Shaping a nanobody against the bacterial FAD assembly factor SdhE

The surface of SdhE that this nanobody covers is made of helices and a connecting loop, with aromatic side chains lying among charged ones. All structures and outcomes here are computed: a prediction of the interface, not an experiment, decides how each candidate fares.

Target sequence: MSAETIKIELNSDEALILFELLSRYSDTDELAIEDQAEQRVMWNLCCDLEKLLIEPFSNNYREMVVDARSRIRDSKE

Starting nanobody: QLQLVESGGGLVQAGGSMRLSCAASRNIKYFLMGWHRQAPGKQRELVAKILFENTNYADSVKGRFTISRDNTKNTVYLQMNSLKVEDTAVYYCAALDHRELEAYWGQGTQVTVSS

Structure prediction before any mutation:
């Protein structure tokens, strides 16, 4: 059984850089890398998530991702 | 489209070593790459995976197997040391394409460990 919550630890530098990257995305609707440090944080986060996930080689991975998007996407209500 | 071709399998004595290779038809630098195995009558199981510089292993092979990659050859390796009869299986190379959300699999290579 996969955990209902996945936890990732960031050190304070990683958290500051990620906060500013995500804040810029929220303002611009573009997820563009402006500094190599942002790239490093994104790569580290990707590896941390991949390590904790069980889905990436599943035969139905596409469906799992589509279903997850459906559950997370905002409602128009 | 990504093609994966495994090689290096065969017969080996218990306690021995063997290196498997997985040649990819294009750049795999950003792919999640993995080795899986399937023994007769069992489900296919993950053995090792690599994403960027990060590696992860099944408990049954930790300390004995090492996954690595050579980006200049678009090749992923599985170095298998201290082999046991229980390691006998068909070994498959896999790659996850994040853009298409599809996994690509090789044809498999047989590894047989004799006592």
């Amino acid at each position: 059984m996969s955990a209902e919550t996945i936890k990732i630890e960031l050190n304070s530098d990683e958290a500051l850089i990620l906060f500013e990257l995500l804040s810029r995305y929220s303002d611009t609707d573009e997820l563009a890398i402006e500094d190599q440090a942002e790239q490093r944080v994104m790569w580290n986060l990707c590896c941390d998530l991949e390590k904790l996930l069980i889905e990436p080689f599943s035969n139905n991975y596409r469906e799992m991702v589509v279903d997850a998007r459906s559950r997370i996407r905002d409602s128009k209500e | 489209q990504l093609q994966l071709v495994e090689s290096g399998g065969g017969l080996v004595q218990a306690g021995g070593s063997m290196r498997l290779s997985c040649a990819a038809s294009r750049n795999i630098k950003y792919f999640l790459m993995g080795w899986h195995r399937q023994a007769p009558g069992k489900q296919r199981e993950l053995v090792a995976k690599i994403l960027f510089e990060n590696t992860n292993y099944a408990d049954s092979v930790k300390g004995r197997f090492t996954i690595s990659r050579d980006n200049t050859k678009n090749t992923v390796y599985l170095q298998m040391n201290s082999l046991k009869v229980e390691d006998t299986a068909v070994y498959y190379c896999a790659a996850l394409d994040h853009r298409e959300l599809e996994a690509y699999w090789g044809q498999g290579t047989q590894v047989t460990v004799s006592s």

Every replacement is in the binder, and each candidate is made from, and compared with, the best design so far.

1. What do Leu51Gly, Phe52Arg and Ala94Val do together? In CDR2, Leu51 and Phe52 cover target Cys46 and Cys47, reaching Glu50 and Trp43 respectively; in CDR3, Ala94 meets target Phe57. The candidate scores above the start and is carried forward. Gly51 only grazes target Glu50, Arg52 keeps Trp43, and Val94 keeps Phe57. Binder Lys49 trades its salt bridge with target Glu50 for contact with Phe57 and a hydrogen bond to the Leu53 backbone. Closer packing around Phe57 may help, though no replacement is isolated.

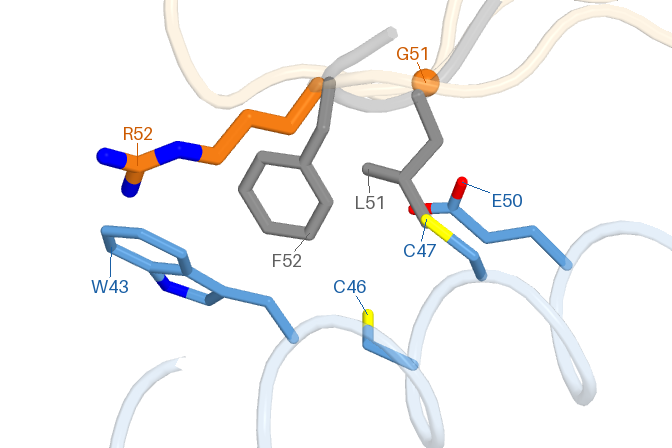
Phe52Arg and Leu51Gly near target Trp43, Cys46, Cys47 and Glu50, with old side chains gray, new ones orange and target residues blue. Dashes in these pictures mark polar contacts in a single prediction; the text follows the consensus of the predictions, so the two can differ.

2. In CDR3, Leu101 lies against target Tyr61, Arg62 and Val65, and Ala103 against Phe57. How do Leu101Val and Ala103Asn fare? They score above the best design so far, and both stay. Each position keeps its partners, and Asn103 adds hydrogen bonds to the target backbone at Pro56 and Ser58. Its amide plausibly anchors that loop, although Val101 may contribute.

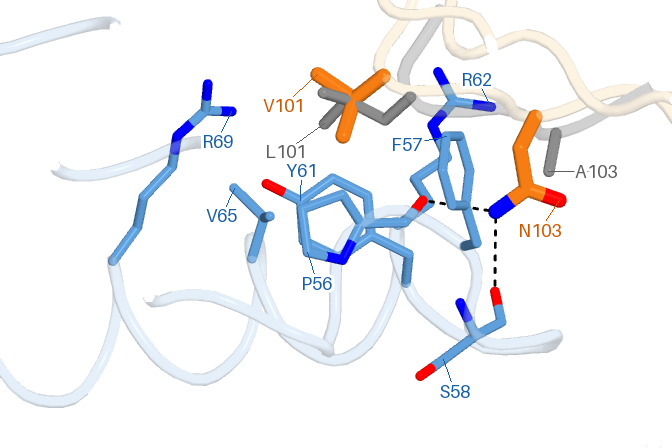
Leu101Val and Ala103Asn near target Pro56, Phe57, Ser58, Tyr61, Arg62 and Val65.

3. What follows from Arg52Asn, Leu96Asn and Asn103Ser? Arg52 rests on target Trp43, CDR3's Leu96 on Pro56 and Tyr61, and Asn103 bonds to the target loop. This candidate scores far below the best design so far. It cannot be placed reliably on the target, so new contacts are unknown; putting a polar amide on a hydrophobic patch at position 96 is one possible cost.

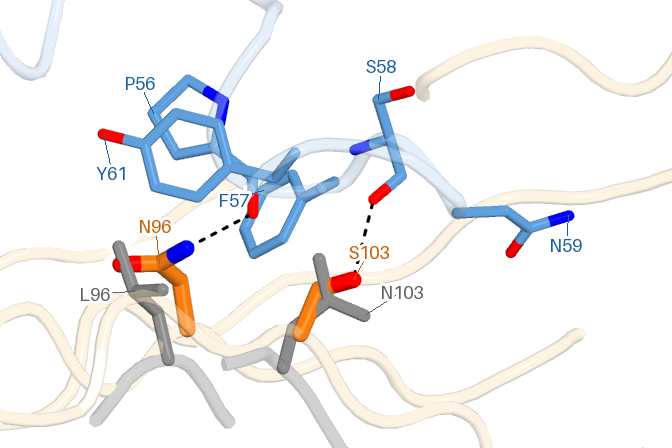
Asn103Ser and Leu96Asn near target Pro56, Phe57, Ser58 and Tyr61.

4. Gly51 grazes target Glu50, while Leu96 and Val101 share target Tyr61. What if all three grow, through Gly51Arg, Leu96Trp and Val101Leu? The result scores far below, with no dependable model of the complex. Leucine has already fitted at 101, so crowding by arginine or tryptophan seems the likelier cause.

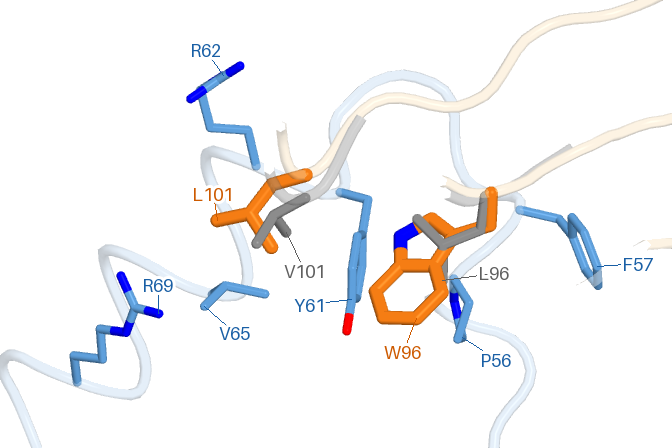
Val101Leu and Leu96Trp near target Pro56, Tyr61, Arg62 and Val65.

5. How do Asn54Asp, Leu96Ile and Val101Gly compare? Asn54, in CDR2, bonds to the backbone of target Cys47, and the other two flank target Tyr61. Together they score far below the best design so far, and the binder's placement is uncertain. Aspartate's side chain cannot donate that hydrogen bond, isoleucine branches differently, and glycine removes packing surface; any of these could matter.

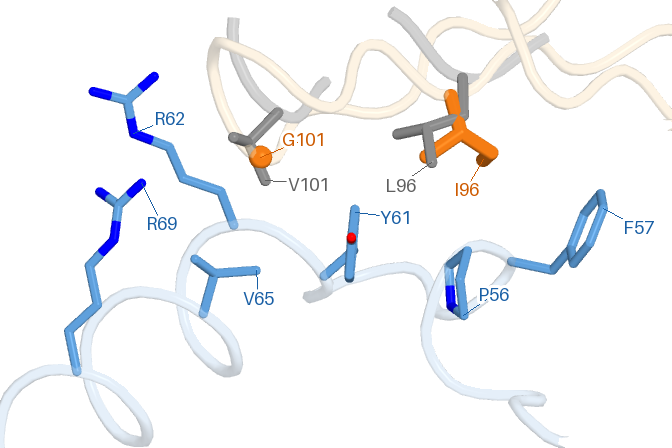
Leu96Ile and Val101Gly near target Pro56, Tyr61, Arg62 and Val65.

6. Leu32 in CDR1 touches target Glu50 and Phe57, and Glu53 in CDR2 forms a salt bridge with target Arg40. What comes of Leu32Tyr with Glu53Gln? The pair scores far below. No trustworthy arrangement emerges, leaving both the added bulk and the lost charge as possible reasons.

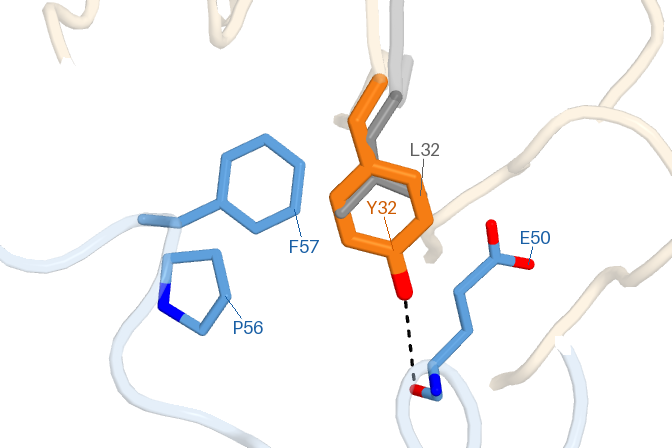
Leu32Tyr near target Glu50, Pro56 and Phe57.

7. What happens with Val94Ala, Glu102Val and Asn103Ala? Val94 and Asn103 meet target Phe57, Asn103 also bonds to the loop backbone, and Glu102 pairs with target Arg62. This CDR3 candidate scores far below the best design so far. Both alanines still reach Phe57, but the hydrogen bonds and salt bridge vanish, a combined loss that probably accounts for the drop.

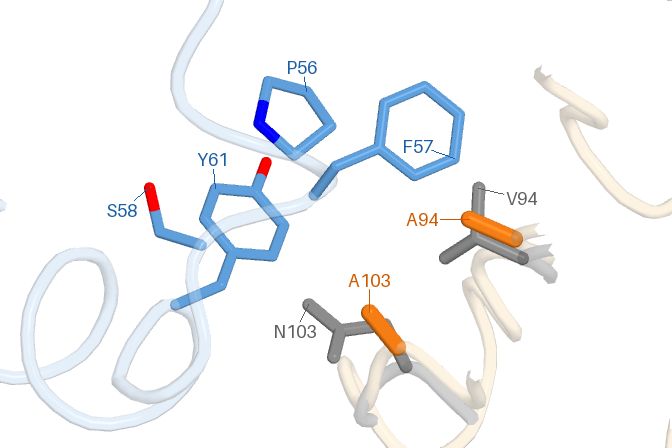
Asn103Ala and Val94Ala near target Pro56, Phe57, Ser58 and Tyr61.

8. Leu32 adjoins target Phe57, Glu53 pairs with target Arg40, and Val101 covers target Tyr61, Arg62 and Val65. Where do Leu32Tyr, Glu53Asn and Val101Leu lead? They score far below, without a reliable structure. As in candidate 6, a ring at 32 accompanies a neutral residue at 53, so their effects cannot be separated.

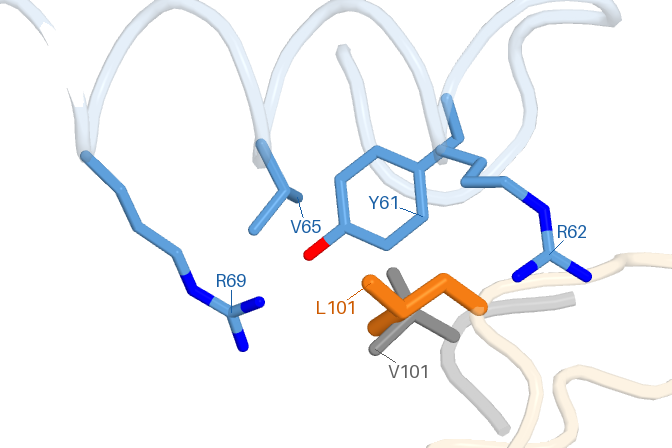
Val101Leu near target Tyr61, Arg62, Val65 and Arg69.

9. What about Glu53Asp and Arg99Tyr, given that Glu53 pairs with target Arg40 and CDR3's Arg99 has no lasting target partner? The candidate scores about level with the best design so far and is not kept. Asp53 preserves the salt bridge, suggesting that a shorter acid suffices, and Tyr99 finds no regular partner. Target Phe57 gains contact with binder Leu96 and loses it with binder Trp105.

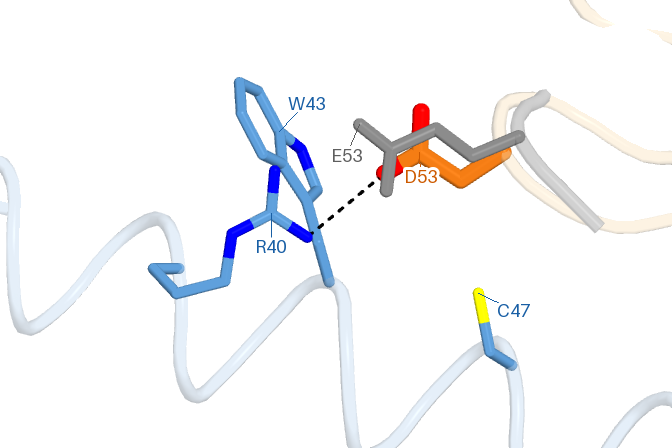
Glu53Asp near target Arg40, Trp43 and Cys47.

10. Leu96 sits against target Pro56 and Tyr61. What does Leu96Tyr do alone? It scores below the best design so far. Tyr96 keeps both partners and also reaches target Phe57, so lost contacts are not the explanation. A rigid ring with a polar tip may suit this patch less well than leucine.

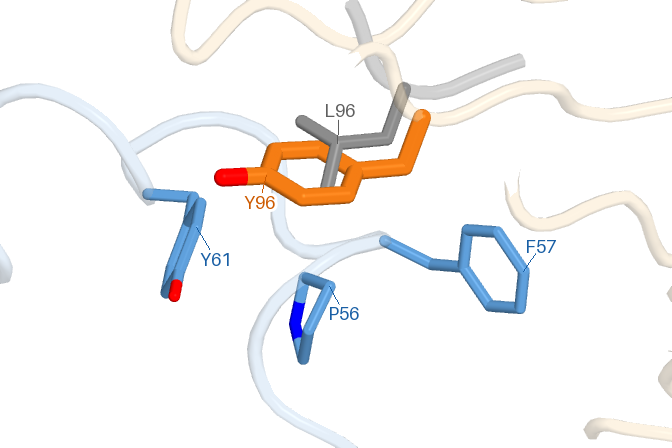
Leu96Tyr near target Pro56, Phe57 and Tyr61.

11. How does the design respond to Asn54Ser, Asn56Thr and Ala95Val? Asn54 bonds to the backbone of target Cys47, Asn56 leans on target Lys51, and Ala95 skims target Phe57. The candidate scores above the best design so far and takes its place. Ser54 lies against target Cys47 and Lys51 and hydrogen-bonds to Glu50, while Thr56 and Val95 make only glancing contact. A small hydroxyl donating to a carboxylate is a plausible reason, but serine is not tested alone.

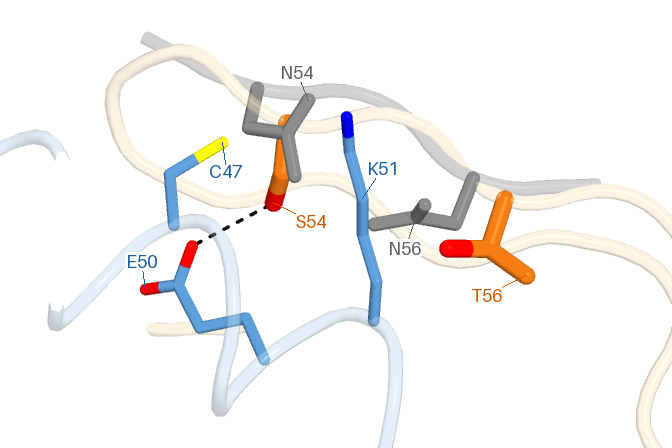
Asn54Ser and Asn56Thr near target Cys47, Glu50 and Lys51.

12. Lys49 bonds to the target backbone at Glu50 and Leu53, Asn103 does so at Pro56 and Ser58, and Leu96 covers target Pro56 and Tyr61. What is the effect of Lys49Asn, Leu96Phe and Asn103Gln? They score far below. Gln103 keeps its bonds, but Asn49 loses lysine's and Phe96 shifts from target Pro56 to Phe57. In the framework, binder Leu46 leaves Phe57 and binder Arg44 gains a hydrogen bond to target Asn59. The shorter reach at 49 and another ring at 96 are the likelier costs.

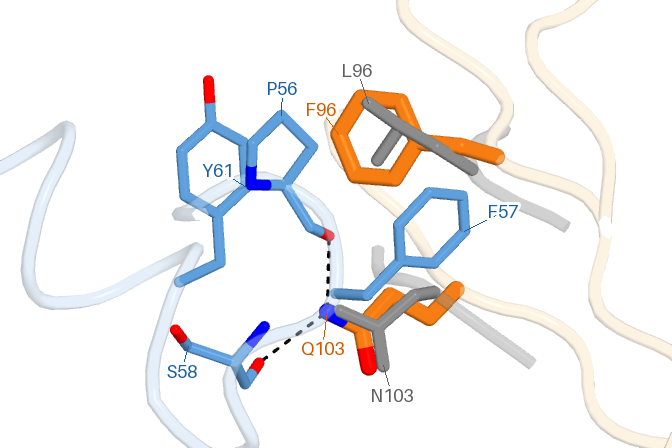
Asn103Gln and Leu96Phe near target Pro56, Phe57, Ser58 and Tyr61.

13. What results from Val101Tyr and Glu102Leu, where Val101 covers target Tyr61, Arg62 and Val65, and Glu102 pairs with Arg62? The candidate scores about the same as the best design so far and is set aside. Leu102 touches Arg62 without a salt bridge, while Tyr101 keeps valine's partners and adds hydrogen bonds to target Arg69 and, backbone to backbone, Arg62. Gain and loss may cancel.

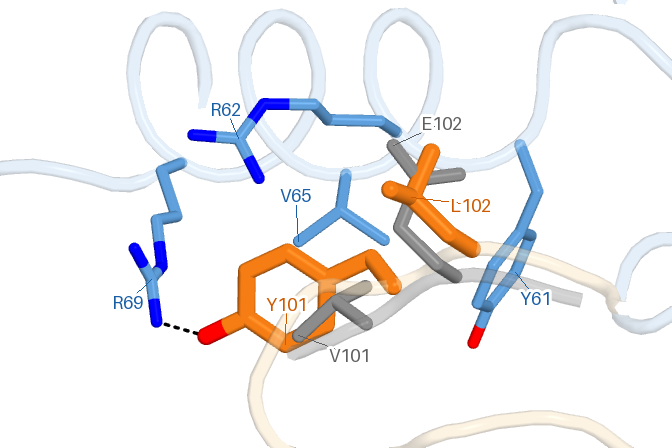
Val101Tyr and Glu102Leu near target Tyr61, Arg62, Val65 and Arg69.

14. Glu53 still pairs with target Arg40. How does Glu53Asp fare by itself? It scores roughly level, so glutamate stays. Asp53 holds the salt bridge and also touches target Cys47, suggesting that either length of acid serves here.

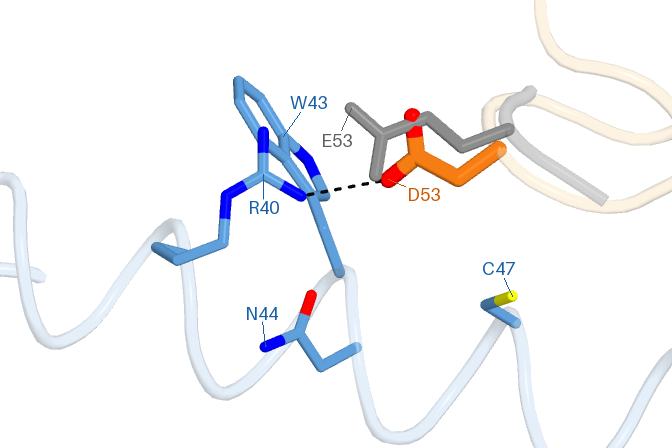
Glu53Asp near target Arg40, Trp43, Asn44 and Cys47.

15. What do Leu32Tyr, Val101Leu and Glu102Val bring? Leu32 meets target Glu50, Pro56 and Phe57, while Val101 and Glu102 share target Arg62. The combination scores below the best design so far. Tyr32 adds a hydrogen bond to the Glu50 backbone and Leu101 keeps valine's partners, but Val102 loses the salt bridge and binder Leu46 leaves Phe57. Tyrosine can evidently fit at 32, yet these losses may outweigh its new bond.

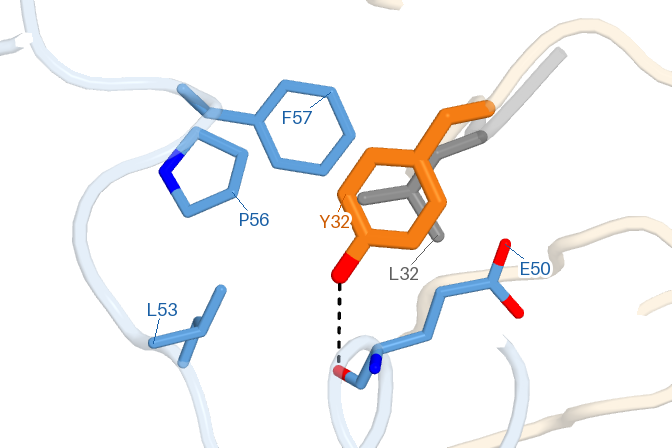
Leu32Tyr near target Glu50, Leu53, Pro56 and Phe57.

16. Arg99 has no persistent contact with the target. What does Arg99Tyr do alone? It scores above the best design so far and is kept. Tyr99 has no persistent contact either, so the contacts do not explain the gain. An effect on CDR3's shape is possible, and the level result of candidate 9 suggests that it depends on the surrounding sequence.

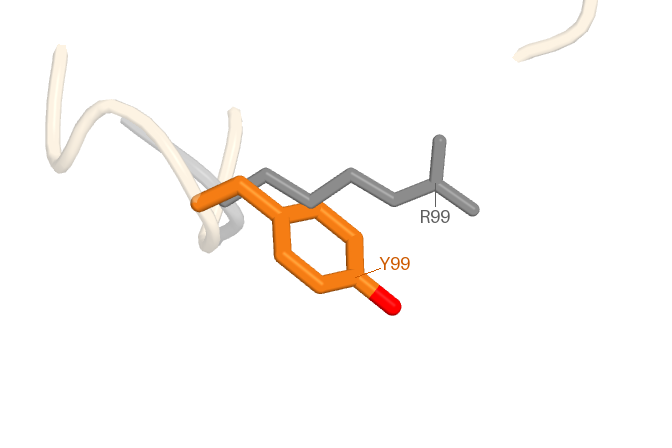
Arg99Tyr, with no target residue close enough to be drawn.

Candidate 16 is the best overall and scores far above the start, with a confidently predicted interface. It carries Leu51Gly, Phe52Arg, Asn54Ser, Asn56Thr, Ala94Val, Ala95Val, Arg99Tyr, Leu101Val and Ala103Asn.

Final nanobody: QLQLVESGGGLVQAGGSMRLSCAASRNIKYFLMGWHRQAPGKQRELVAKIGRESTTYADSVKGRFTISRDNTKNTVYLQMNSLKVEDTAVYYCVVLDHYEVENYWGQGTQVTVSS

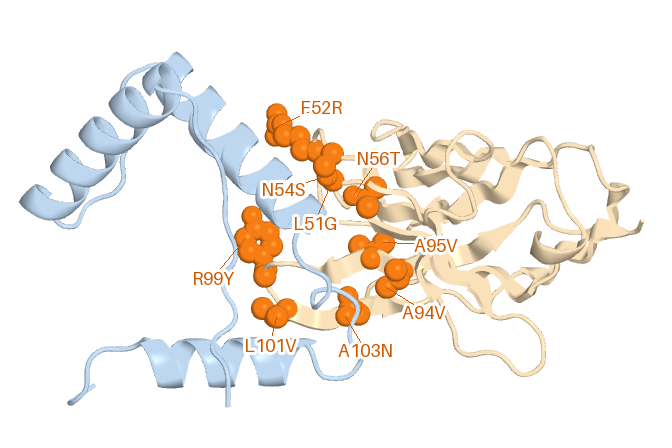
The final complex, with the target pale blue, the binder pale orange and side chains that differ from the start as orange spheres.

The predictions favor a binder that surrounds target Pro56, Phe57 and Tyr61 with aliphatic side chains: Leu32, Val94, Leu96 and Val101, supported by framework His36 and Leu46. Around that patch they favor hydrogen-bond donors, with binder Lys49 and Asn103 reaching the target backbone and Ser54 reaching target Glu50. Binder Arg52 covers target Trp43, either acid at 53 pairs with target Arg40, and Glu102 pairs with target Arg62, though leucine at 102 is tolerated alongside Tyr101. Tyrosine is favored at 99 for reasons the contacts leave open.

The clearest thing to avoid is tyrosine at 96, and every other candidate that replaces Leu96 also scores below its parent. Tyrosine at 32, asparagine at 49, a neutral amide at 53 and valine at 102 look unfavorable too, but each is seen only in combination with other replacements.